# Fitting an antibody to arsenate reductase

How does an antibody grip a surface crowded with charge? This site on Paraburkholderia arsenate reductase mixes arginines, a lysine and glutamates with a little nonpolar surface, and burying charged groups costs them their water. All structures and binding effects here are predictions from modelled interfaces, not measurements.

Target sequence: MITIYHNPRCSKSRAACELITTTYNSTNEATEIVEYLKHPLTVEQLKQLNAQLGCTVHEMIRDTEAEYKELQLSDLALTDTQLYEALANHPILLQRPIVVRNGRAVIGRPPENVAALFA

Starting antibody Fv: VH: EVQLVESGGGLVQPGGSLRLSCAASEITFSGYLLRWVRQAPGKGLEWVSDIWASGITDYADSVKGRFSISRDNSKNTMYLQMSDLRAEDTAVYYCARINLLSKTYSAVWGQGTTVTVSS VL: DIQMTQSPASLSASVGDRVTISCQASQDVEDVLNWYQHKPGRAPKLLIFDASNLYTGVPSRFSGSGSGTHFTLTISSLQPEDIATYYCLQHDLLPLTFGGGTKVEIK

Structure prediction before any mutation:
Amino acid sequence: MITIYHNPRCSKSRAACELITTTYNSTNEATEIVEYLKHPLTVEQLKQLNAQLGCTVHEMIRDTEAEYKELQLSDLALTDTQLYEALANHPILLQRPIVVRNGRAVIGRPPENVAALFA
Amino acid sequence: EVQLVESGGGLVQPGGSLRLSCAASEITFSGYLLRWVRQAPGKGLEWVSDIWASGITDYADSVKGRFSISRDNSKNTMYLQMSDLRAEDTAVYYCARINLLSKTYSAVWGQGTTVTVSS
Amino acid sequence: DIQMTQSPASLSASVGDRVTISCQASQDVEDVLNWYQHKPGRAPKLLIFDASNLYTGVPSRFSGSGSGTHFTLTISSLQPEDIATYYCLQHDLLPLTFGGGTKVEIK
């Protein structure tokens, strides 16, 4: 199962989908597209996704979004749980695309990063 | 030198139709993103439409429902079917072949074809 | 839609001058911004992709920088063949949007 957390308006998100379908998914493994702006992830789902990424919570956050400044997410006193709550309540903050395969995930920026899931 | 050639432009009355073609020589369209961009007289460049290698299409709001992009990879040609043409569609139309991958990033452009919508 | 504002709208400089063109996005586009050169009667020409990457075959006097909402194109030593209109393009989010252009002339 390949899961893609996708923004269909975003060119990097679309390019990652293209690479998977045309180049890497040669065995036609089942693929699930999650439009996370329409179906926001819960805190529990975000924690699982972070574990699969193996990165800091900050690396999952788009720090140039207006909500980042408005919610003061650069404050070093914030806990990871508070950051996950911000992501769950403000899904525009989530970096995209994120691709999950076999319990591992990558951020597809640049889109070529998805290749690591098929090595 | 010239790898992409647009054709099918001309003078048409408001409400009319035209079909633009973009033909490639010495390079292939298969596997690439294809794009139309236009420039109205005295104006800047404006994105019109994309067609991805998978066949997914995107349109600017100003042309959605009136223009239809398509591709025929066996003929190394893409098309822009324009219907219900308006004076504001008067422009030079450029086609492009795009590869978004960072290591092989490329953009190949045609020289343009002129569409004039006038009574 | 993401509005792309270029400044200046036009400029005039001497051969050898350093020229800087700005592009401001109305919202975050990360580094997903390209710079194009366009001369009348010619195809648009890609100069810089994804904010700072010099496209193959483009002279090294061209450079790009920026991320988020503010971007610059720099020509370190203006040459006569650089007379053109320069456009930024954000291609992060649909619809794709160009800046209004910057016309560069030689004094």

Numbering runs sequentially along each chain, and residues without a heavy-chain or light-chain label are the target's. Each design modifies the template, meaning the best design so far.

## Heavy-chain Ala53Gly and light-chain Asp92Arg

Problem: Heavy-chain Ala53 grazes Glu18, while light-chain Asp92 bonds backbone to backbone with Ser11 and forms salt bridges with Arg96 and Arg109. Does binding get better or worse with glycine and arginine, respectively, in their places?

Solution: Far worse, the prediction says, and no reliable pose emerges. Arginine among arginines probably meets repulsion, though the glycine may contribute.

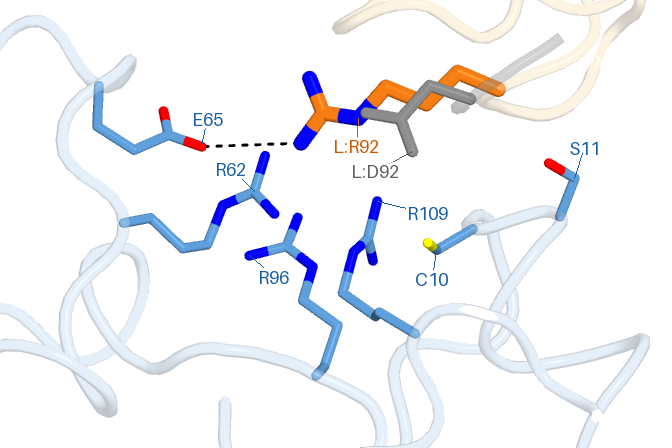
Light-chain Asp92Arg near Ser11, Arg96 and Arg109, with the old side chain gray, the new one orange and target residues blue. These views use one predicted model apiece and draw its polar contacts as dashes; the text goes by what most predictions agree on, which may be fewer bonds.

## Light-chain Glu30Asp

Problem: Light-chain Glu30, in CDR-L1, lies against Arg62 and Arg109, pairs with both charges and hydrogen-bonds to Gln95. Is aspartate in its place harmful or helpful?

Solution: Helpful, by prediction, so this becomes the template. Both salt bridges survive, although the packing and Gln95 bond go, and light-chain Asp28 now rests against Glu65. The shorter acid may pair its charge with less flexibility to surrender.

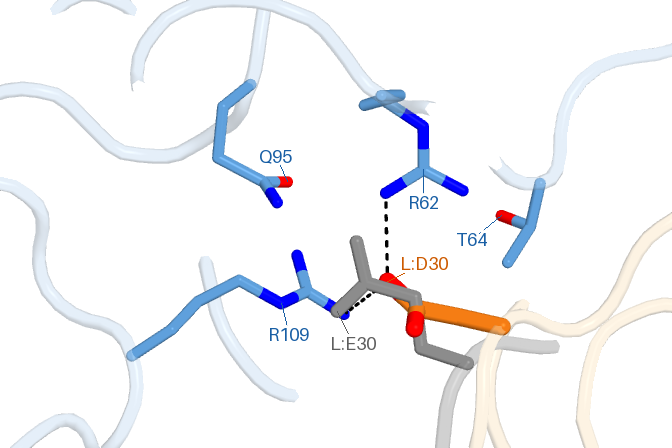
Light-chain Glu30Asp with Arg62, Gln95 and Arg109.

## Heavy-chain Asp58Phe and Leu101Gln

Problem: This design has phenylalanine in place of heavy-chain Asp58, which salt-bridges Arg14, and glutamine in place of heavy-chain Leu101, which contacts Leu19 and Glu112. Which binds more strongly, design or template?

Solution: The template is predicted to. Phenylalanine and light-chain Leu94 lean on Arg14 without balancing its charge, and glutamine touches only Glu112. Losing either the salt bridge or the Leu19 contact could be responsible.

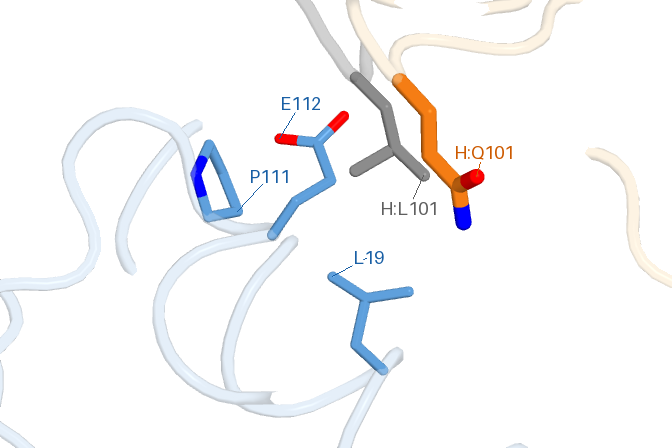
Heavy-chain Leu101Gln with Leu19, Pro111 and Glu112.

## Heavy-chain Leu100Ser and light-chain His91Thr

Problem: Heavy-chain Leu100 brushes Lys12, and the backbone of light-chain His91 bonds to Ser11. What happens to binding with serine and threonine in their respective places?

Solution: Predicted binding gets worse. Serine just reaches Ala15 and threonine keeps the Ser11 bond, but light-chain Asp30 loses its Arg62 bridge and light-chain Asp28 its Glu65 contact. The smaller side chains may let the loops shift, though neither can be blamed alone.

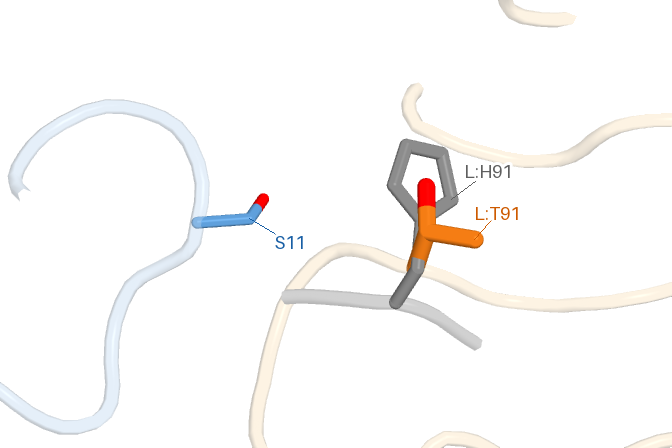
Light-chain His91Thr beside Ser11.

## Light-chain Leu94Ile

Problem: Light-chain Leu94, in CDR-L3, holds Arg9 through packing and backbone hydrogen bonds. Does isoleucine in its place harm or help?

Solution: It is predicted to help and is carried forward. The packing and backbone-to-backbone bond with Arg9 remain, and heavy-chain Trp52 gains contact with Ser11. Branching nearer the backbone may steady the loop, but the contacts explain little.

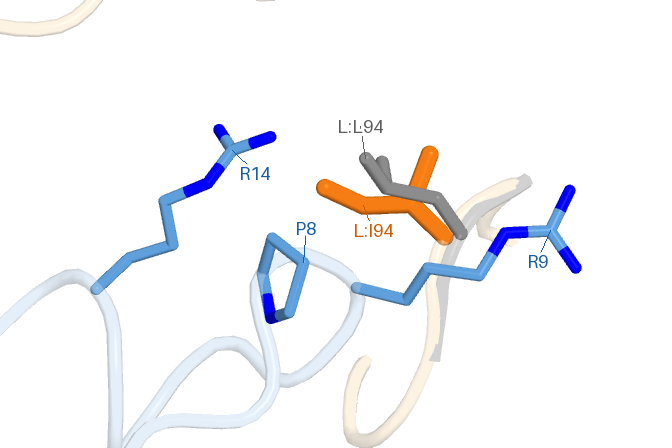
Light-chain Leu94Ile with Pro8, Arg9 and Arg14.

## Light-chain Asp92His

Problem: Light-chain Asp92 bonds to the Ser11 backbone and pairs with Arg96 and Arg109. With histidine in its place, how does the design rank against the template?

Solution: The design is computed to bind more strongly and becomes the template. Histidine keeps the Ser11 bond and trades both salt bridges for hydrogen bonds to Arg62 and Arg96. Usually uncharged, it can plausibly accept bonds from arginines without repelling them, at a lower cost of burial than aspartate.

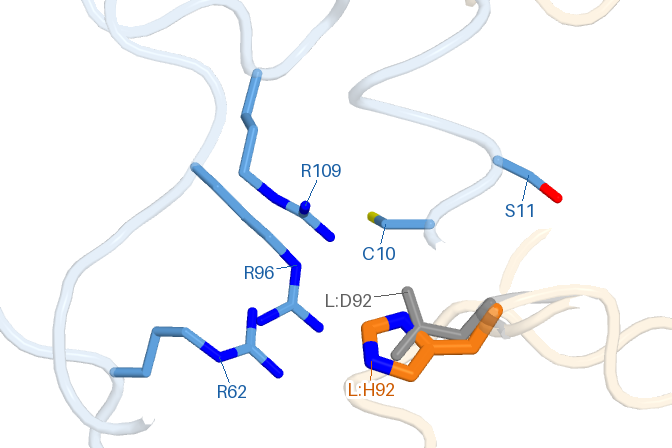
Light-chain Asp92His with Ser11, Arg62, Arg96 and Arg109.

## Light-chain Asp30His and Ile94Ser

Problem: Light-chain Asp30 bridges Arg62 and Arg109, and light-chain Ile94 grips Arg9. Is binding stronger or weaker with histidine in place of the aspartate and serine in place of the isoleucine?

Solution: Much weaker, in the prediction, with no dependable pose. A negative charge and a nonpolar side chain disappear together, and either loss might matter.

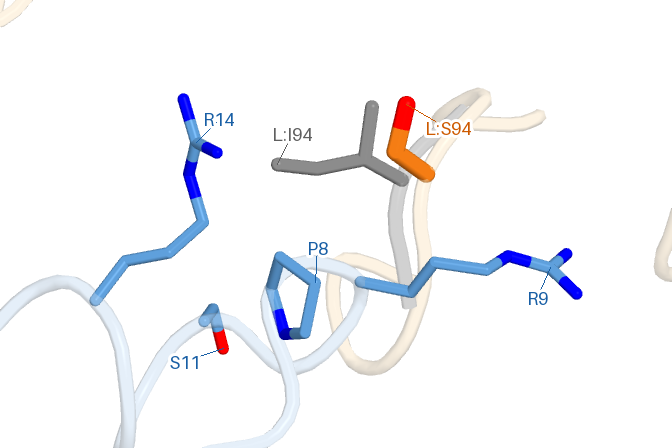
Light-chain Ile94Ser with Pro8, Arg9, Ser11 and Arg14.

## Heavy-chain Ser102Asp

Problem: Heavy-chain Ser102, in CDR-H3, hydrogen-bonds to Glu112 through both backbone and side chain. Is aspartate in its place helpful or harmful?

Solution: Harmful, according to the model. Aspartate only skims Glu112, and heavy-chain Leu101 exchanges its Glu112 contact for Ala15. Replacing a hydrogen-bond donor with a like charge probably pushes the loop away.

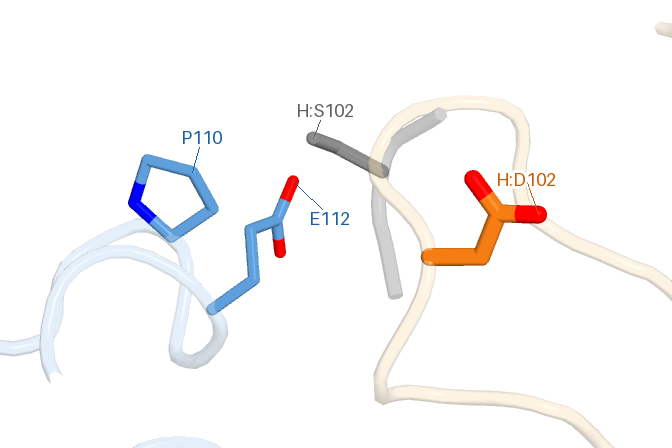
Heavy-chain Ser102Asp with Pro110 and Glu112.

## Light-chain Leu93Pro

Problem: Light-chain Leu93 nestles against Arg9 and Cys10. Which is the stronger binder, the template or a design with proline in its place?

Solution: The template, by a wide predicted margin, and the design has no convincing pose. Proline removes leucine's reach and may distort the backbone between two residues that bond to the target.

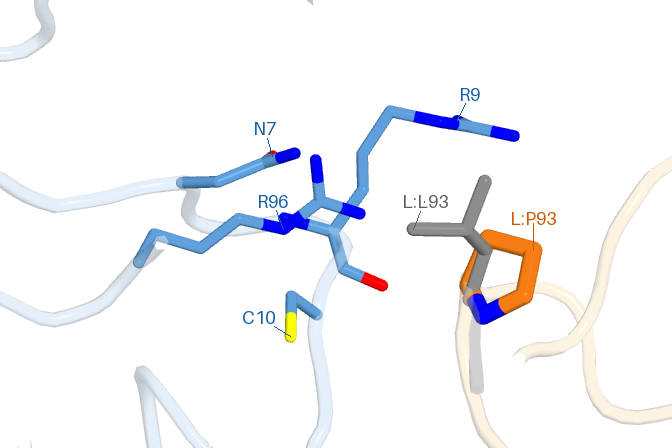
Light-chain Leu93Pro with Asn7, Arg9, Cys10 and Arg96.

## Light-chain Asp50Tyr

Problem: Light-chain Asp50, in CDR-L2, forms a salt bridge with Lys12. Does binding improve or worsen with tyrosine in its place?

Solution: It is predicted to worsen sharply. Tyrosine finds no lasting contact, and Lys12 pairs with light-chain Asp31 instead. That substitute apparently cannot make up for a small acid at the original position.

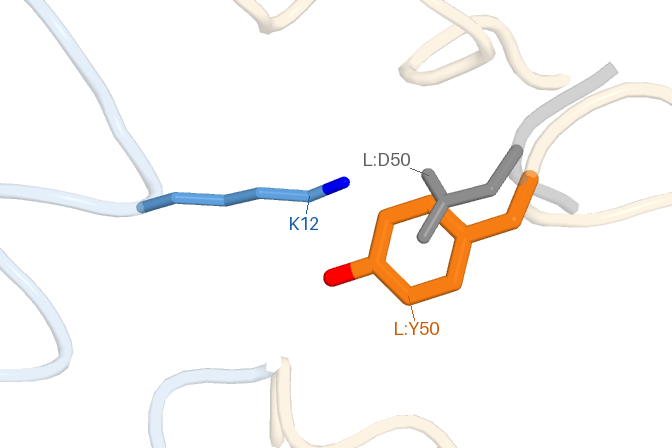
Light-chain Asp50Tyr beside Lys12.

## Heavy-chain Leu101Tyr and light-chain Asp50Pro

Problem: Heavy-chain Leu101 touches Leu19 and Glu112, while light-chain Asp50 pairs with Lys12. Are tyrosine and proline, in their respective places, harmful or helpful?

Solution: Very harmful, the calculation suggests, leaving no trustworthy pose. Losing the aspartate could suffice, given the previous design, so tyrosine's own effect is unknown.

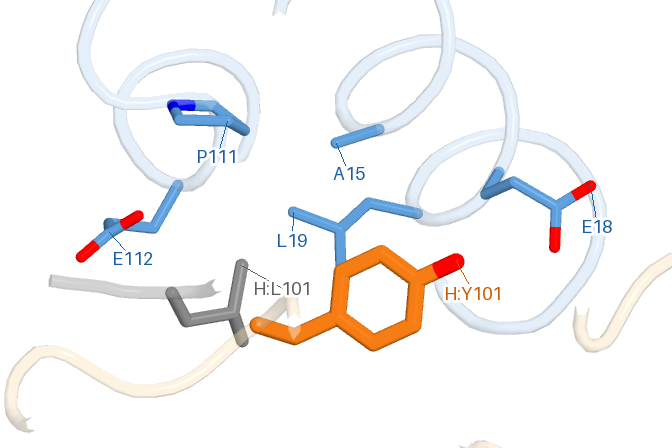
Heavy-chain Leu101Tyr laid onto the template's pose, with Ala15, Glu18, Leu19 and Glu112.

## Heavy-chain Ile56Ser and Leu101Lys

Problem: Here serine stands in place of heavy-chain Ile56, which grazes Arg14 and Glu18, and lysine in place of heavy-chain Leu101, which lies on Leu19 and Glu112. How do design and template rank?

Solution: The design leads in predicted binding, and both swaps are kept. Serine hydrogen-bonds to Arg14, and lysine retains both of leucine's contacts. Heavy-chain Leu100 settles onto Ala15, Glu18 and Leu19, although heavy-chain Ser102 loses its side-chain bond to Glu112. Lysine may suit this spot by offering a nonpolar stem and a positive tip near the acid, but the credit cannot be divided.

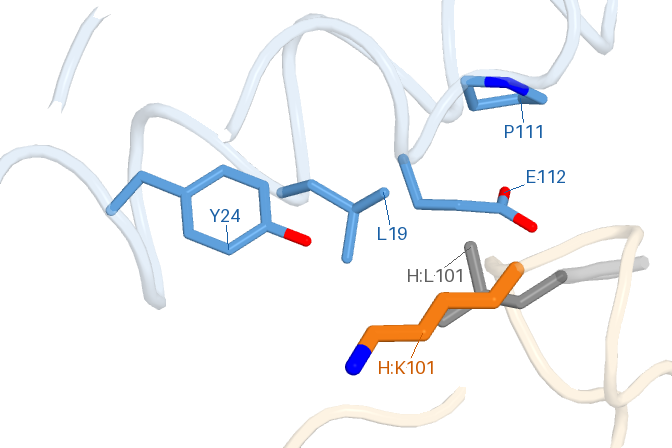
Heavy-chain Leu101Lys with Leu19, Tyr24, Pro111 and Glu112.

## Light-chain Val32Gln

Problem: Light-chain Val32 rests against Lys12. With glutamine in its place, does the antibody's hold on the target tighten or loosen?

Solution: It loosens, as modelled. Glutamine still touches Lys12 and adds a hydrogen bond to Ser11, but Lys12 leaves light-chain Asp50 and heavy-chain Ser102 for light-chain Asp31. The longer side chain seems to dislodge the lysine from its preferred partners.

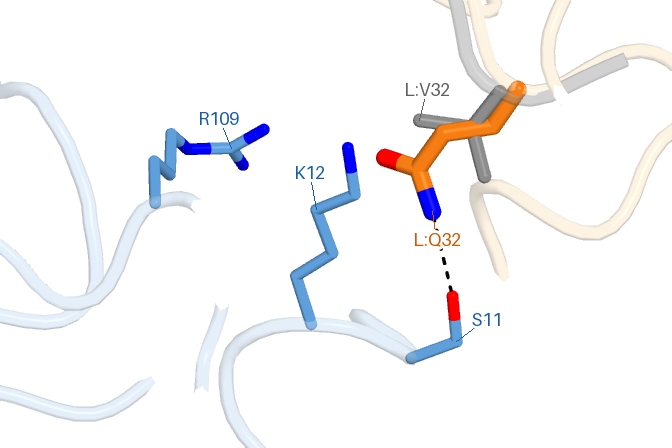
Light-chain Val32Gln with Ser11, Lys12 and Arg109.

## Light-chain Asp50Glu

Problem: Light-chain Asp50 balances the charge of Lys12. Is glutamate in its place a harm or a help?

Solution: A large predicted harm. The salt bridge persists, yet heavy-chain Trp52 loses Ser11, and heavy-chain Leu100 loses Ala15 and Glu18. The extra length may nudge the antibody out of register, so charge alone seems insufficient.

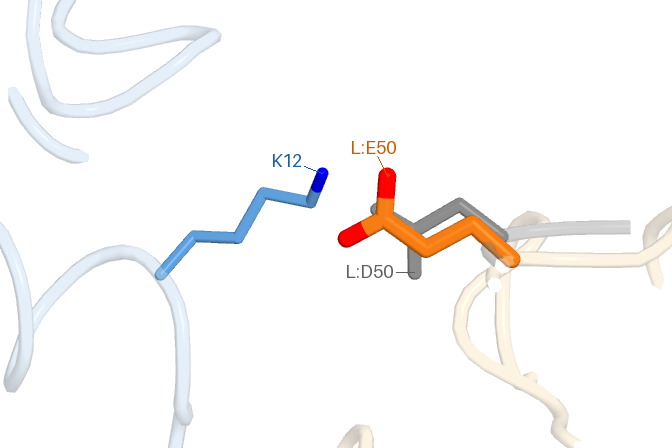
Light-chain Asp50Glu beside Lys12.

## Heavy-chain Trp52Ile and Ser56Gln

Problem: In CDR-H2, heavy-chain Trp52 covers Ser11, Arg14, Ala15 and Glu18, and heavy-chain Ser56 bonds to Arg14. With isoleucine and glutamine in their respective places, does the design or the template bind more strongly?

Solution: The prediction heavily favors the template, and the design cannot be placed with confidence. Isoleucine probably covers too little of the helix, though glutamine may also interfere.

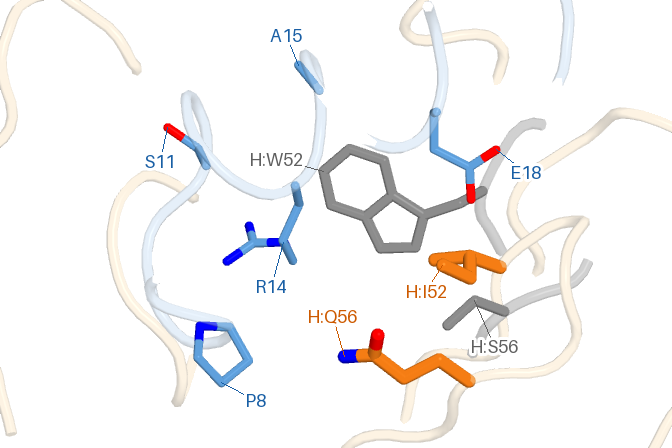
Heavy-chain Trp52Ile and Ser56Gln with Ser11, Arg14, Ala15 and Glu18.

## Light-chain His91Glu

Problem: Light-chain His91 bonds to Ser11 through its backbone. Does binding get better or worse with glutamate in its place?

Solution: Most likely neither, as the predictions are about level, and the template stays. The Ser11 bond remains, and light-chain Ile94 gains contact with Arg14. A bond made by the backbone plausibly leaves some freedom in the side chain.

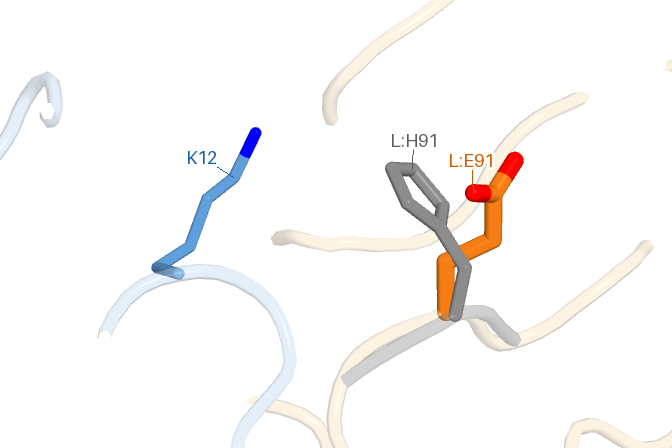
Light-chain His91Glu near Lys12.

## The resulting design

The best design carries light-chain Glu30Asp, Asp92His and Leu94Ile with heavy-chain Ile56Ser and Leu101Lys. It has a confidently modelled interface and is predicted to bind far better than the starting antibody.

Final sequence: VH: EVQLVESGGGLVQPGGSLRLSCAASEITFSGYLLRWVRQAPGKGLEWVSDIWASGSTDYADSVKGRFSISRDNSKNTMYLQMSDLRAEDTAVYYCARINLKSKTYSAVWGQGTTVTVSS VL: DIQMTQSPASLSASVGDRVTISCQASQDVDDVLNWYQHKPGRAPKLLIFDASNLYTGVPSRFSGSGSGTHFTLTISSLQPEDIATYYCLQHHLIPLTFGGGTKVEIK

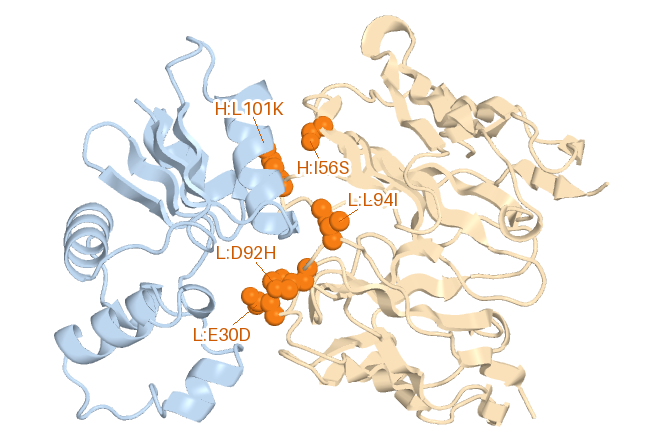
The whole final complex, with the target pale blue, the antibody pale orange and side chains that differ from the start as orange spheres.

## What does this target want from a binder?

The predictions favor short, precisely placed acids: light-chain Asp30 for Arg62 and Arg109, and light-chain Asp50 for Lys12, with compact light-chain Val32 alongside. In CDR-L3 they favor light-chain His92 as a hydrogen-bond partner for arginines, nonpolar light-chain Leu93 and Ile94 against Arg9, and a backbone free to bond to Arg9 and Ser11.

On the target's helices, the favored arrangement has broad heavy-chain Trp52 and nonpolar heavy-chain Leu100 covering the surface, heavy-chain Ser54 bonding to Glu18, and heavy-chain Ser56 and Asp58 meeting Arg14. Heavy-chain Lys101, Ser102 and Lys103 surround Glu112. Of these, only heavy-chain Ser102 is tested alone, so the individual roles are less certain.

The predictions disfavor an acid facing Glu112, proline at light-chain position 93, longer side chains around Lys12 at light-chain positions 32 and 50, and probably added positive charge among the arginines. An extra hydrogen bond or a preserved salt bridge appears to count for little when neighboring contacts are lost.